Antibody Fv variants against a bacterial PE-PGRS family protein

The target is a bacterial PE-PGRS family protein with the sequence: MITVNVKPGSKKGPLVQTHDDGTLTIYVPERAVDGKANEAVTKLLAAHLGVPKSRLELVSGATARVKRFRVTP

The starting Fv, with its heavy chain (HC) and light chain (LC) each numbered sequentially, is: VH: QVQLVQSGAEVKKPGASVKVSCKAFGYNFKQQAHHWVRQAPGQGLEWVGWILGHDGVTNYAQKFQGRVTMTRDTSISTAYMELSRLRSDDTAVYYCARNKARGVAFLIWGQGTMVTVSS VL: DIQMTQSPSSVSASVGDRVTIACRASESIDDYLNWYQQRPGKAPQLLIYAASSLQSGVPSRFSGSGSGTDFTLTINSLQPEDFATYYCQQAYKDPYTFGGGTKLEIK

Predicted structure:
Amino acid sequence: MITVNVKPGSKKGPLVQTHDDGTLTIYVPERAVDGKANEAVTKLLAAHLGVPKSRLELVSGATARVKRFRVTP
Amino acid sequence: QVQLVQSGAEVKKPGASVKVSCKAFGYNFKQQAHHWVRQAPGQGLEWVGWILGHDGVTNYAQKFQGRVTMTRDTSISTAYMELSRLRSDDTAVYYCARNKARGVAFLIWGQGTMVTVSS
Amino acid sequence: DIQMTQSPSSVSASVGDRVTIACRASESIDDYLNWYQQRPGKAPQLLIYAASSLQSGVPSRFSGSGSGTDFTLTINSLQPEDFATYYCQQAYKDPYTFGGGTKLEIK
Repeated sequence: MITVNVKPGSKKGPLVQTHDDGTLTIYVPERAVDGKANEAVTKLLAAHLGVPKSRLELVSGATARVKRFRVTP
Repeated sequence: QVQLVQSGAEVKKPGASVKVSCKAFGYNFKQQAHHWVRQAPGQGLEWVGWILGHDGVTNYAQKFQGRVTMTRDTSISTAYMELSRLRSDDTAVYYCARNKARGVAFLIWGQGTMVTVSS
Repeated sequence: DIQMTQSPSSVSASVGDRVTIACRASESIDDYLNWYQQRPGKAPQLLIYAASSLQSGVPSRFSGSGSGTDFTLTINSLQPEDFATYYCQQAYKDPYTFGGGTKLEIK
């Protein structure tokens, strides 16, 4: 599981910030209410990890600021 | 500084196995997939697969499925690629590579490990 | 698998020349196309990512263009250090496939 803290509607984005505890913060300019924030976060996470977007599965937090992803073979 | 350092050259007979190591420095190993790419002498580049440092999830090119095993040891920030049932056309330089944070572009490469398979 | 066709396989050119190298994908890969330079005996080095984004530290005489299936690497005003082999690579999905390479030789 990979835990991501999402900052939607952010002028800092697109940006991936790593933390010492192994969690990530992902800033996206997309706003949460139009649904595009989840897509943008998934794209940025895939690029950060170096895996295809199609291998990322959102496991929890579809409507929440804290999201958890799994990488599938 | 960010770098990948690979184990030394190997000479193997057909039918044997080889295990190449790739030690990472200067970044969070667990948050990166580590890719393996090989290059036969005088030939182009061929992608073998990737392993995610975090949980060891792997994906292999179909050509290598059943013969390649990728593992990692997060305590020493090291990825491994083992190729079994070697044949002469497995002779190549094997590279490990790490992704650039803005896409699957191989920014950081190991120095390469020459694997020679001969009778 | 996505096939990457790179042309020409070799080119002979002089210092100061402008060279273009083409890369074609067998299906659309949007802008997920990277270019690498490889000197003999060395690992490849990233030049261009996302079709047209210049990697930090790469001279501005290198540029990339294209999207979808057709891509071009351009080297303006060749320098002696540019004589190497160049590879394109699709980053759209695994398996991440490479073009066959273009060897750039001094005339």

All structures and binding effects described here are computed estimates that await experimental confirmation.

The first mutant carries HC A101E in CDR-H3, where the alanine only grazes target Ala47 and His48. It is predicted to bind as avidly as the starting design, which remains the incumbent, or best design so far. The glutamate makes the same marginal contact, suggesting that its charge finds no useful partner on this target helix.

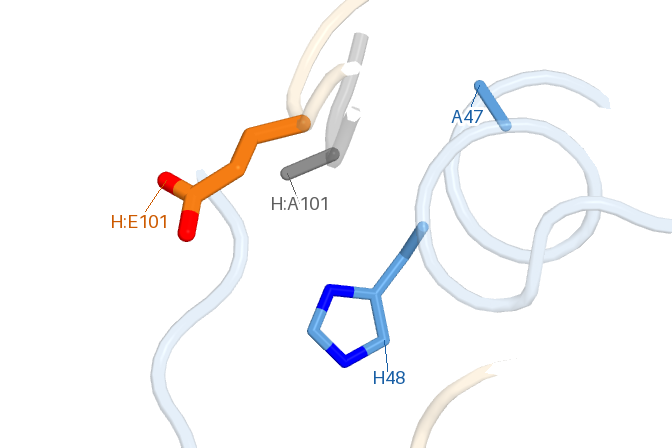
HC A101E beside target Ala47 and His48, with the old side chain in gray, the new one in orange and target residues in blue. The close-ups each come from a single predicted structure, whose polar contacts are dashed; only those that persist from model to model count as bonds in the text.

HC N99A shortens a CDR-H3 asparagine that hydrogen-bonds to the backbone of target Ala47 and rests against Gly50. Predicted binding strength seems level with the incumbent. Ala99 still meets target Gly50, although the hydrogen bond disappears and HC Val104 loses its own contact with Gly50. The bond therefore appears to contribute little on balance.

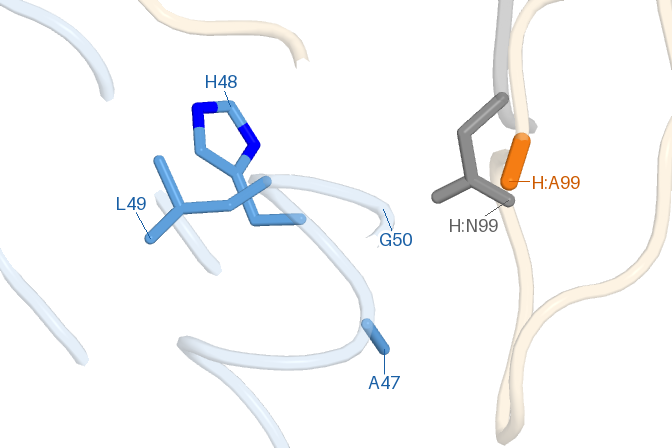
HC N99A with target Ala47, His48, Leu49 and Gly50.

HC H54M replaces a CDR-H2 histidine that lies against target Met1 and Ile2 and hydrogen-bonds to the Met1 backbone. The computed result is an improvement, and this mutant becomes the incumbent. Met54 retains only the contact with Ile2. A flexible, nonpolar side chain may suit that hydrophobic strand residue better than a polar ring that is costly to remove from water.

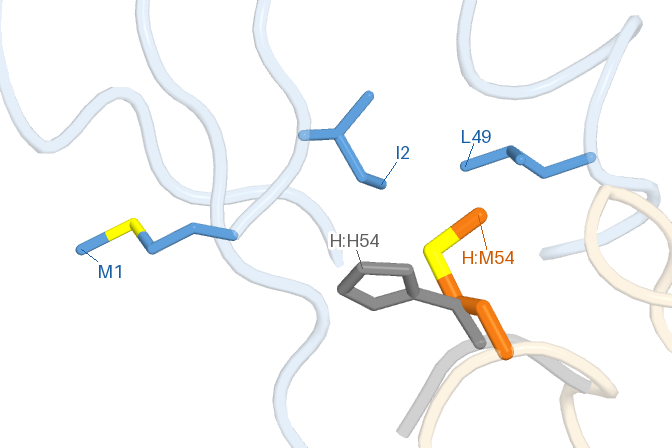
HC H54M with target Met1, Ile2 and Leu49.

HC H34I alters a CDR-H1 residue that has no persistent contact with the target. The mutant is expected to hold the target as well as the incumbent does, and it is not carried forward. Ile34 also stays out of the interface, which probably accounts for the lack of effect.

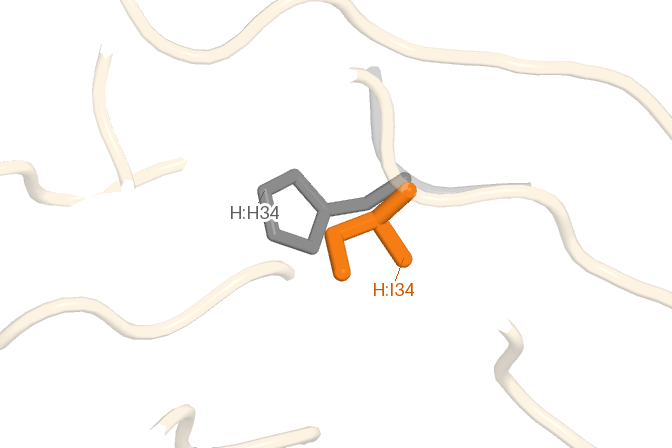
HC H34I, with no target residue near enough to be shown.

HC Q31D changes a CDR-H1 glutamine that hydrogen-bonds to target His48 and to the backbone of Gly22. In silico, the mutation should lower affinity, so Gln31 stays. Asp31 leans on His48 but forms neither bond, plausibly because it is shorter and its carboxylate cannot donate a hydrogen bond.

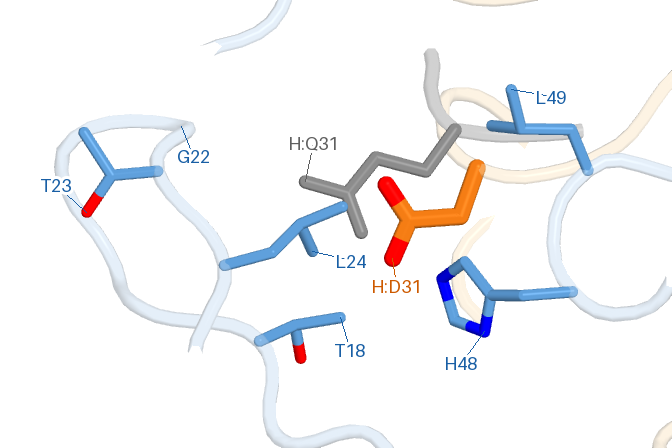
HC Q31D with target Thr18, Gly22, Leu24, His48 and Leu49.

HC Q31N keeps the amide of the same glutamine, the partner of target Gly22 and His48, but removes one methylene group. By prediction, this probably impairs binding, and the incumbent stands. Asn31 merely skims target Thr18, Leu24, His48 and Leu49. Since the amide alone does not preserve the bonds, insufficient reach is a likely explanation for both shorter residues.

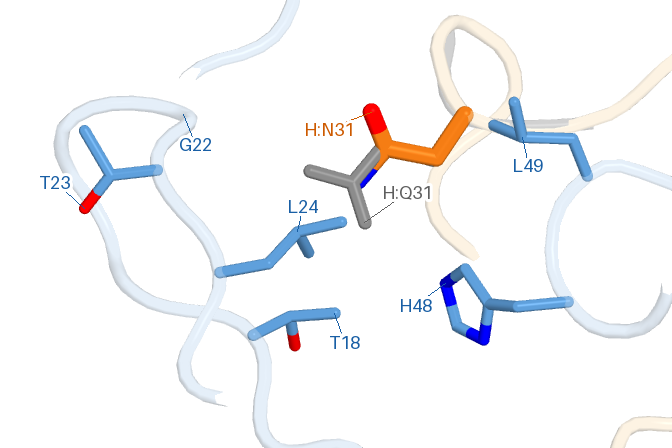
HC Q31N with target Thr18, Gly22, Leu24, His48 and Leu49.

HC G103F adds an aromatic ring to a CDR-H3 glycine that only brushes target Ala47. The modelled mutant should bind as avidly as the incumbent and is not retained. Phe103 engages Ala47 no more than glycine does, so the position seems to have room for bulk but no pocket to reward it.

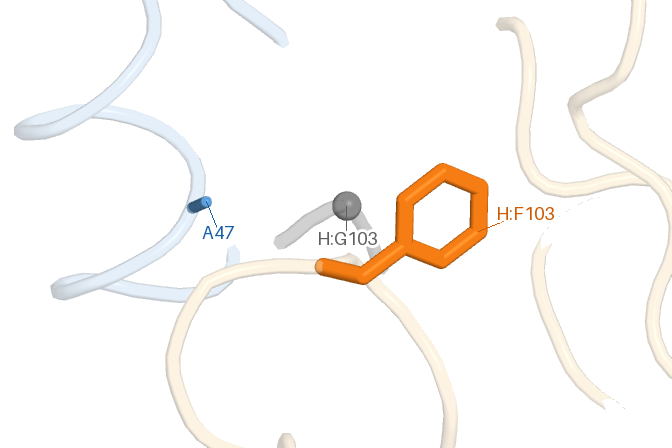
HC G103F beside target Ala47.

HC G103E gives the same glycine, at the fringe of target Ala47, a long acidic side chain. Computed binding strength appears level with the incumbent, which is unchanged. Glu103 remains in glancing contact with Ala47 and gains no charged partner.

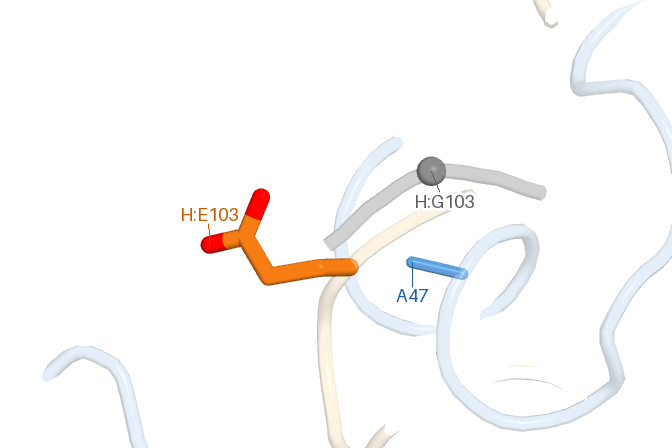
HC G103E beside target Ala47.

HC G103S places a small hydroxyl-bearing side chain on that glycine near target Ala47. In sum, the prediction is an improvement, and the mutation joins H54M in the incumbent. Ser103 itself scarcely meets Ala47, but the neighbouring HC Arg102 now lies against target Leu44. The benefit may be indirect, with serine favouring a loop conformation that glycine, phenylalanine and glutamate do not.

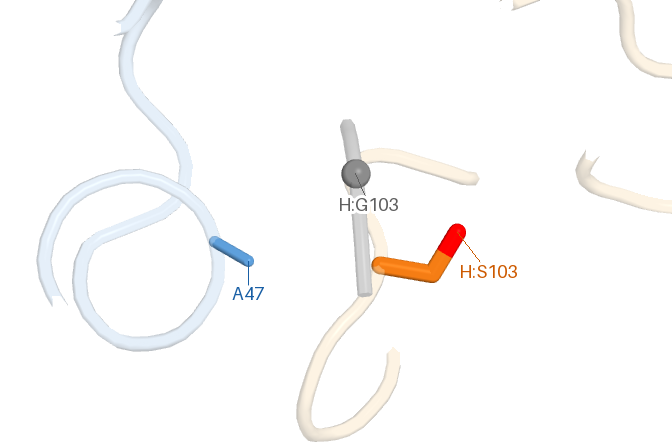
HC G103S beside target Ala47.

The next mutant combines HC Q32F in CDR-H1 with LC D94M in CDR-L3. HC Gln32 hydrogen-bonds to the backbone of target His48, while LC Asp94 sits against target Pro52 and forms a salt bridge with Arg55. The Fv bearing both is predicted to hold the target far worse than the incumbent and is set aside. It cannot be placed reliably on the target, so its contacts are unknown. Loss of the salt bridge, crowding by the phenyl ring, or both could be responsible.

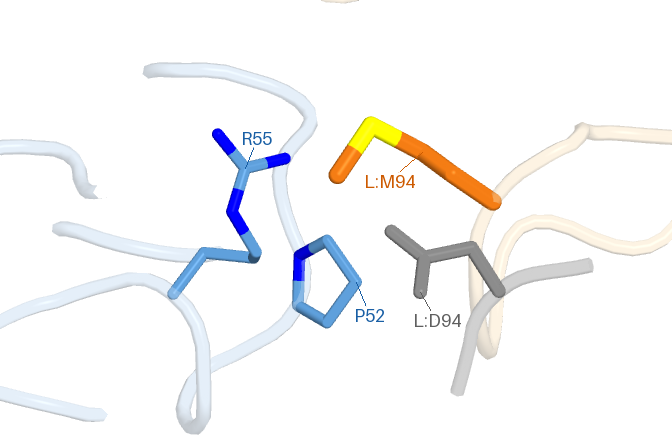
LC D94M with target Pro52 and Arg55.

LC Y96F removes the hydroxyl from a CDR-L3 tyrosine that rests on target Pro52. In silico, this should raise affinity, and the mutant becomes the incumbent. Phe96 rests on the same proline, so the contacts do not explain the gain. One possibility is that the ring supplies the useful packing, while the hydroxyl is partly buried without a good partner.

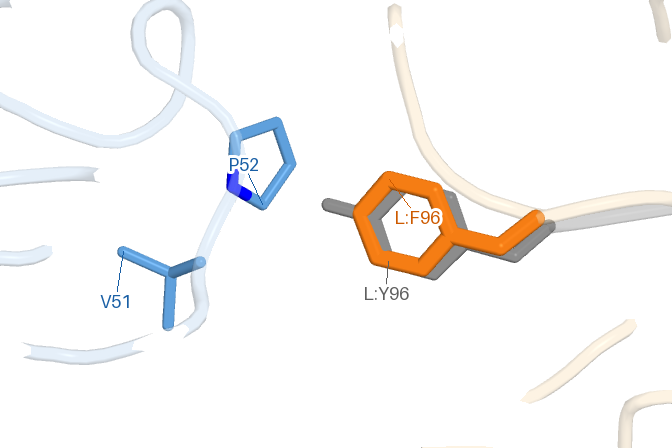
LC Y96F with target Val51 and Pro52.

HC N99I puts a branched hydrophobic residue in place of the asparagine that bonds to the target Ala47 backbone and touches Gly50. The calculation indicates that this probably impairs binding severely, and Asn99 is kept. Ile99 still meets Gly50 but lacks the hydrogen bond. HC Arg102 also leaves target Leu44, and HC Val104 shifts from target Gly50 to Ala47. Because alanine gives up the same bond without penalty in an earlier background, the likelier cause is that isoleucine's branched bulk displaces CDR-H3.

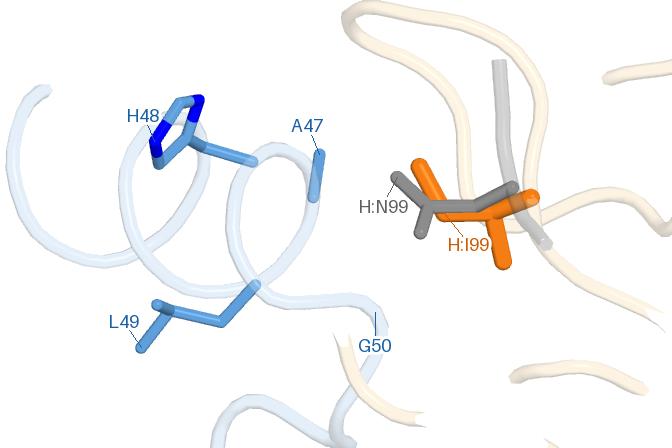
HC N99I with target Ala47, His48, Leu49 and Gly50.

HC N28T exchanges one small polar residue for another at a CDR-H1 position with no lasting target contact. The mutant is expected to bind as avidly as the incumbent and is not adopted. Thr28 likewise finds no stable partner on the target.

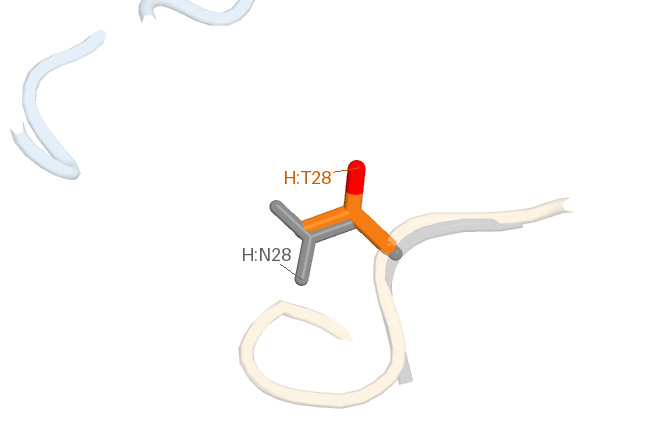
HC N28T, with no target residue close enough to appear.

HC S103D substitutes a carboxylate for the hydroxyl of the serine that skirts target Ala47. Predicted binding strength seems lower than for the incumbent, so serine stays. Asp103 has the same faint contact with Ala47, but HC Arg102 no longer packs against target Leu44. This supports the inference that position 103 acts through its neighbour, since only serine, among the residues tried, brings that contact with it.

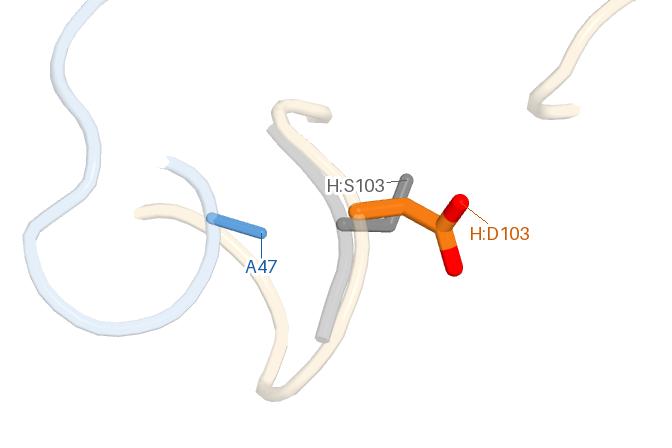
HC S103D beside target Ala47.

HC Q32L and HC V104L are introduced together. Gln32 hydrogen-bonds to the target His48 backbone, and Val104, in CDR-H3, touches target Gly50. The pair amounts to a predicted improvement, and both mutations enter the incumbent. Leu32 trades the hydrogen bond for packing against target Leu49, while Leu104 spans Ala47, Gly50 and Val51. Elsewhere, HC Ala33 loses its contact with target Gly50, and HC Arg102 loses a hydrogen bond to the target Pro14 backbone. Broader nonpolar coverage of the helix end and the following loop may outweigh these losses, though neither leucine can be credited separately.

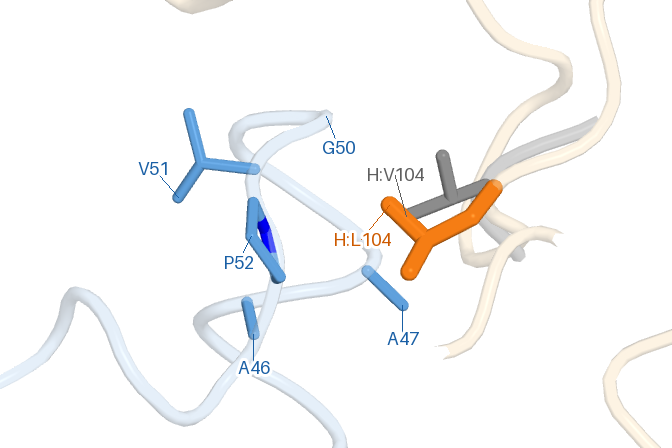
HC V104L with target Ala46, Ala47, Gly50, Val51 and Pro52.

LC D94W installs a large aromatic residue in place of the aspartate that touches target Pro52 and pairs with Arg55. The modelled mutant holds the target less well than the incumbent, and Asp94 is retained. Trp94 spreads over target Val51, Pro52, Arg55 and Val71 but cannot form the salt bridge. In CDR-H1, HC Leu32 loses its packing against target Leu49, and HC Ala33 loses its backbone bond to that residue. HC Gln31 exchanges its usual bond to target His48 for one made through its own backbone and adds another to the His19 backbone, while HC His35 gains packing against target Gly50. The added contacts apparently do not repay the loss of the charge pair and of the grip on Leu49.

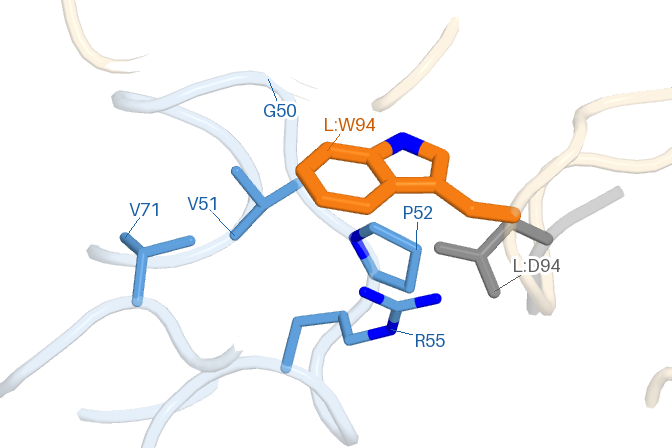
LC D94W with target Gly50, Val51, Pro52, Arg55 and Val71.

HC Q31D is tested again in the present incumbent, where Gln31 lies against target Thr18 and hydrogen-bonds to His48. In silico, the mutation should not alter affinity here, and the incumbent stands. Asp31 makes only fleeting contact with target Thr18, His48 and Leu49. Glutamine no longer bonds to Gly22 in this background, so shortening it may cost less than before.

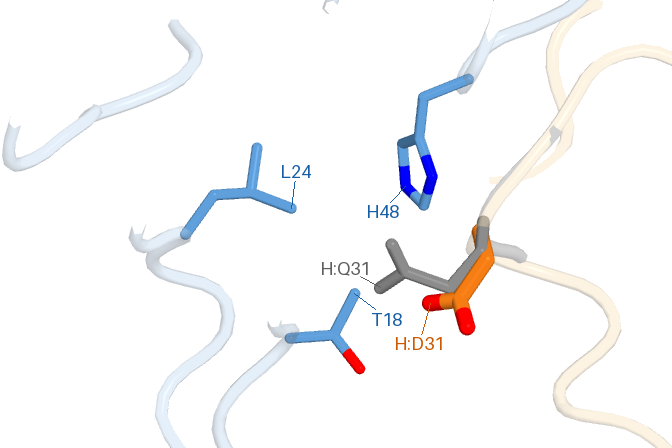
HC Q31D with target Thr18, Leu24 and His48.

The best design overall carries HC Q32L, H54M, G103S and V104L together with LC Y96F. It is predicted to bind far better than the starting Fv, and its interface is modelled with confidence. Its sequence is: VH: QVQLVQSGAEVKKPGASVKVSCKAFGYNFKQLAHHWVRQAPGQGLEWVGWILGMDGVTNYAQKFQGRVTMTRDTSISTAYMELSRLRSDDTAVYYCARNKARSLAFLIWGQGTMVTVSS VL: DIQMTQSPSSVSASVGDRVTIACRASESIDDYLNWYQQRPGKAPQLLIYAASSLQSGVPSRFSGSGSGTDFTLTINSLQPEDFATYYCQQAYKDPFTFGGGTKLEIK

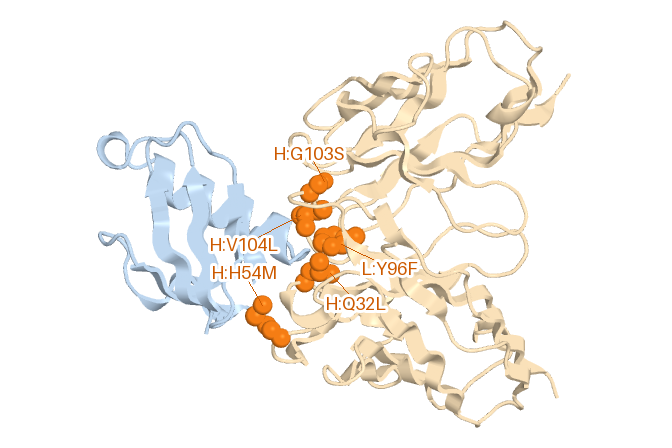
The final complex, with the target in pale blue, the binder in pale orange and side chains that differ from the start as orange spheres.

The predictions favour a binder that covers the target from Ala47 to Pro52 with mostly nonpolar side chains. Leucines at HC 32 and 104, assessed only as a pair, cover the helix end and adjoining loop. Aromatic rings at HC 50 and LC 96 meet target Pro52, with phenylalanine preferred to tyrosine at LC 96. Methionine is preferred to histidine at HC 54, against target Ile2. HC Leu52 and Val57 extend the nonpolar surface to target Val71 and Pro73, although these two and HC Trp50 are not varied.

The favoured polar contacts are an aspartate at LC 94, opposite target Arg55, and a glutamine at HC 31 that reaches target His48, though the latter's advantage depends on the background. HC Ala33 and His35, also not varied, bond to the target backbone at Leu49 and Gly50. In CDR-H3, the predictions favour a compact residue such as asparagine or alanine at HC 99, and serine at HC 103, which accompanies the packing of HC Arg102 against target Leu44. They argue against isoleucine at HC 99, aspartate at HC 103 and trading the LC 94 salt bridge for hydrophobic bulk, and they show no benefit from the substitutions tried at HC 28, 34 and 101.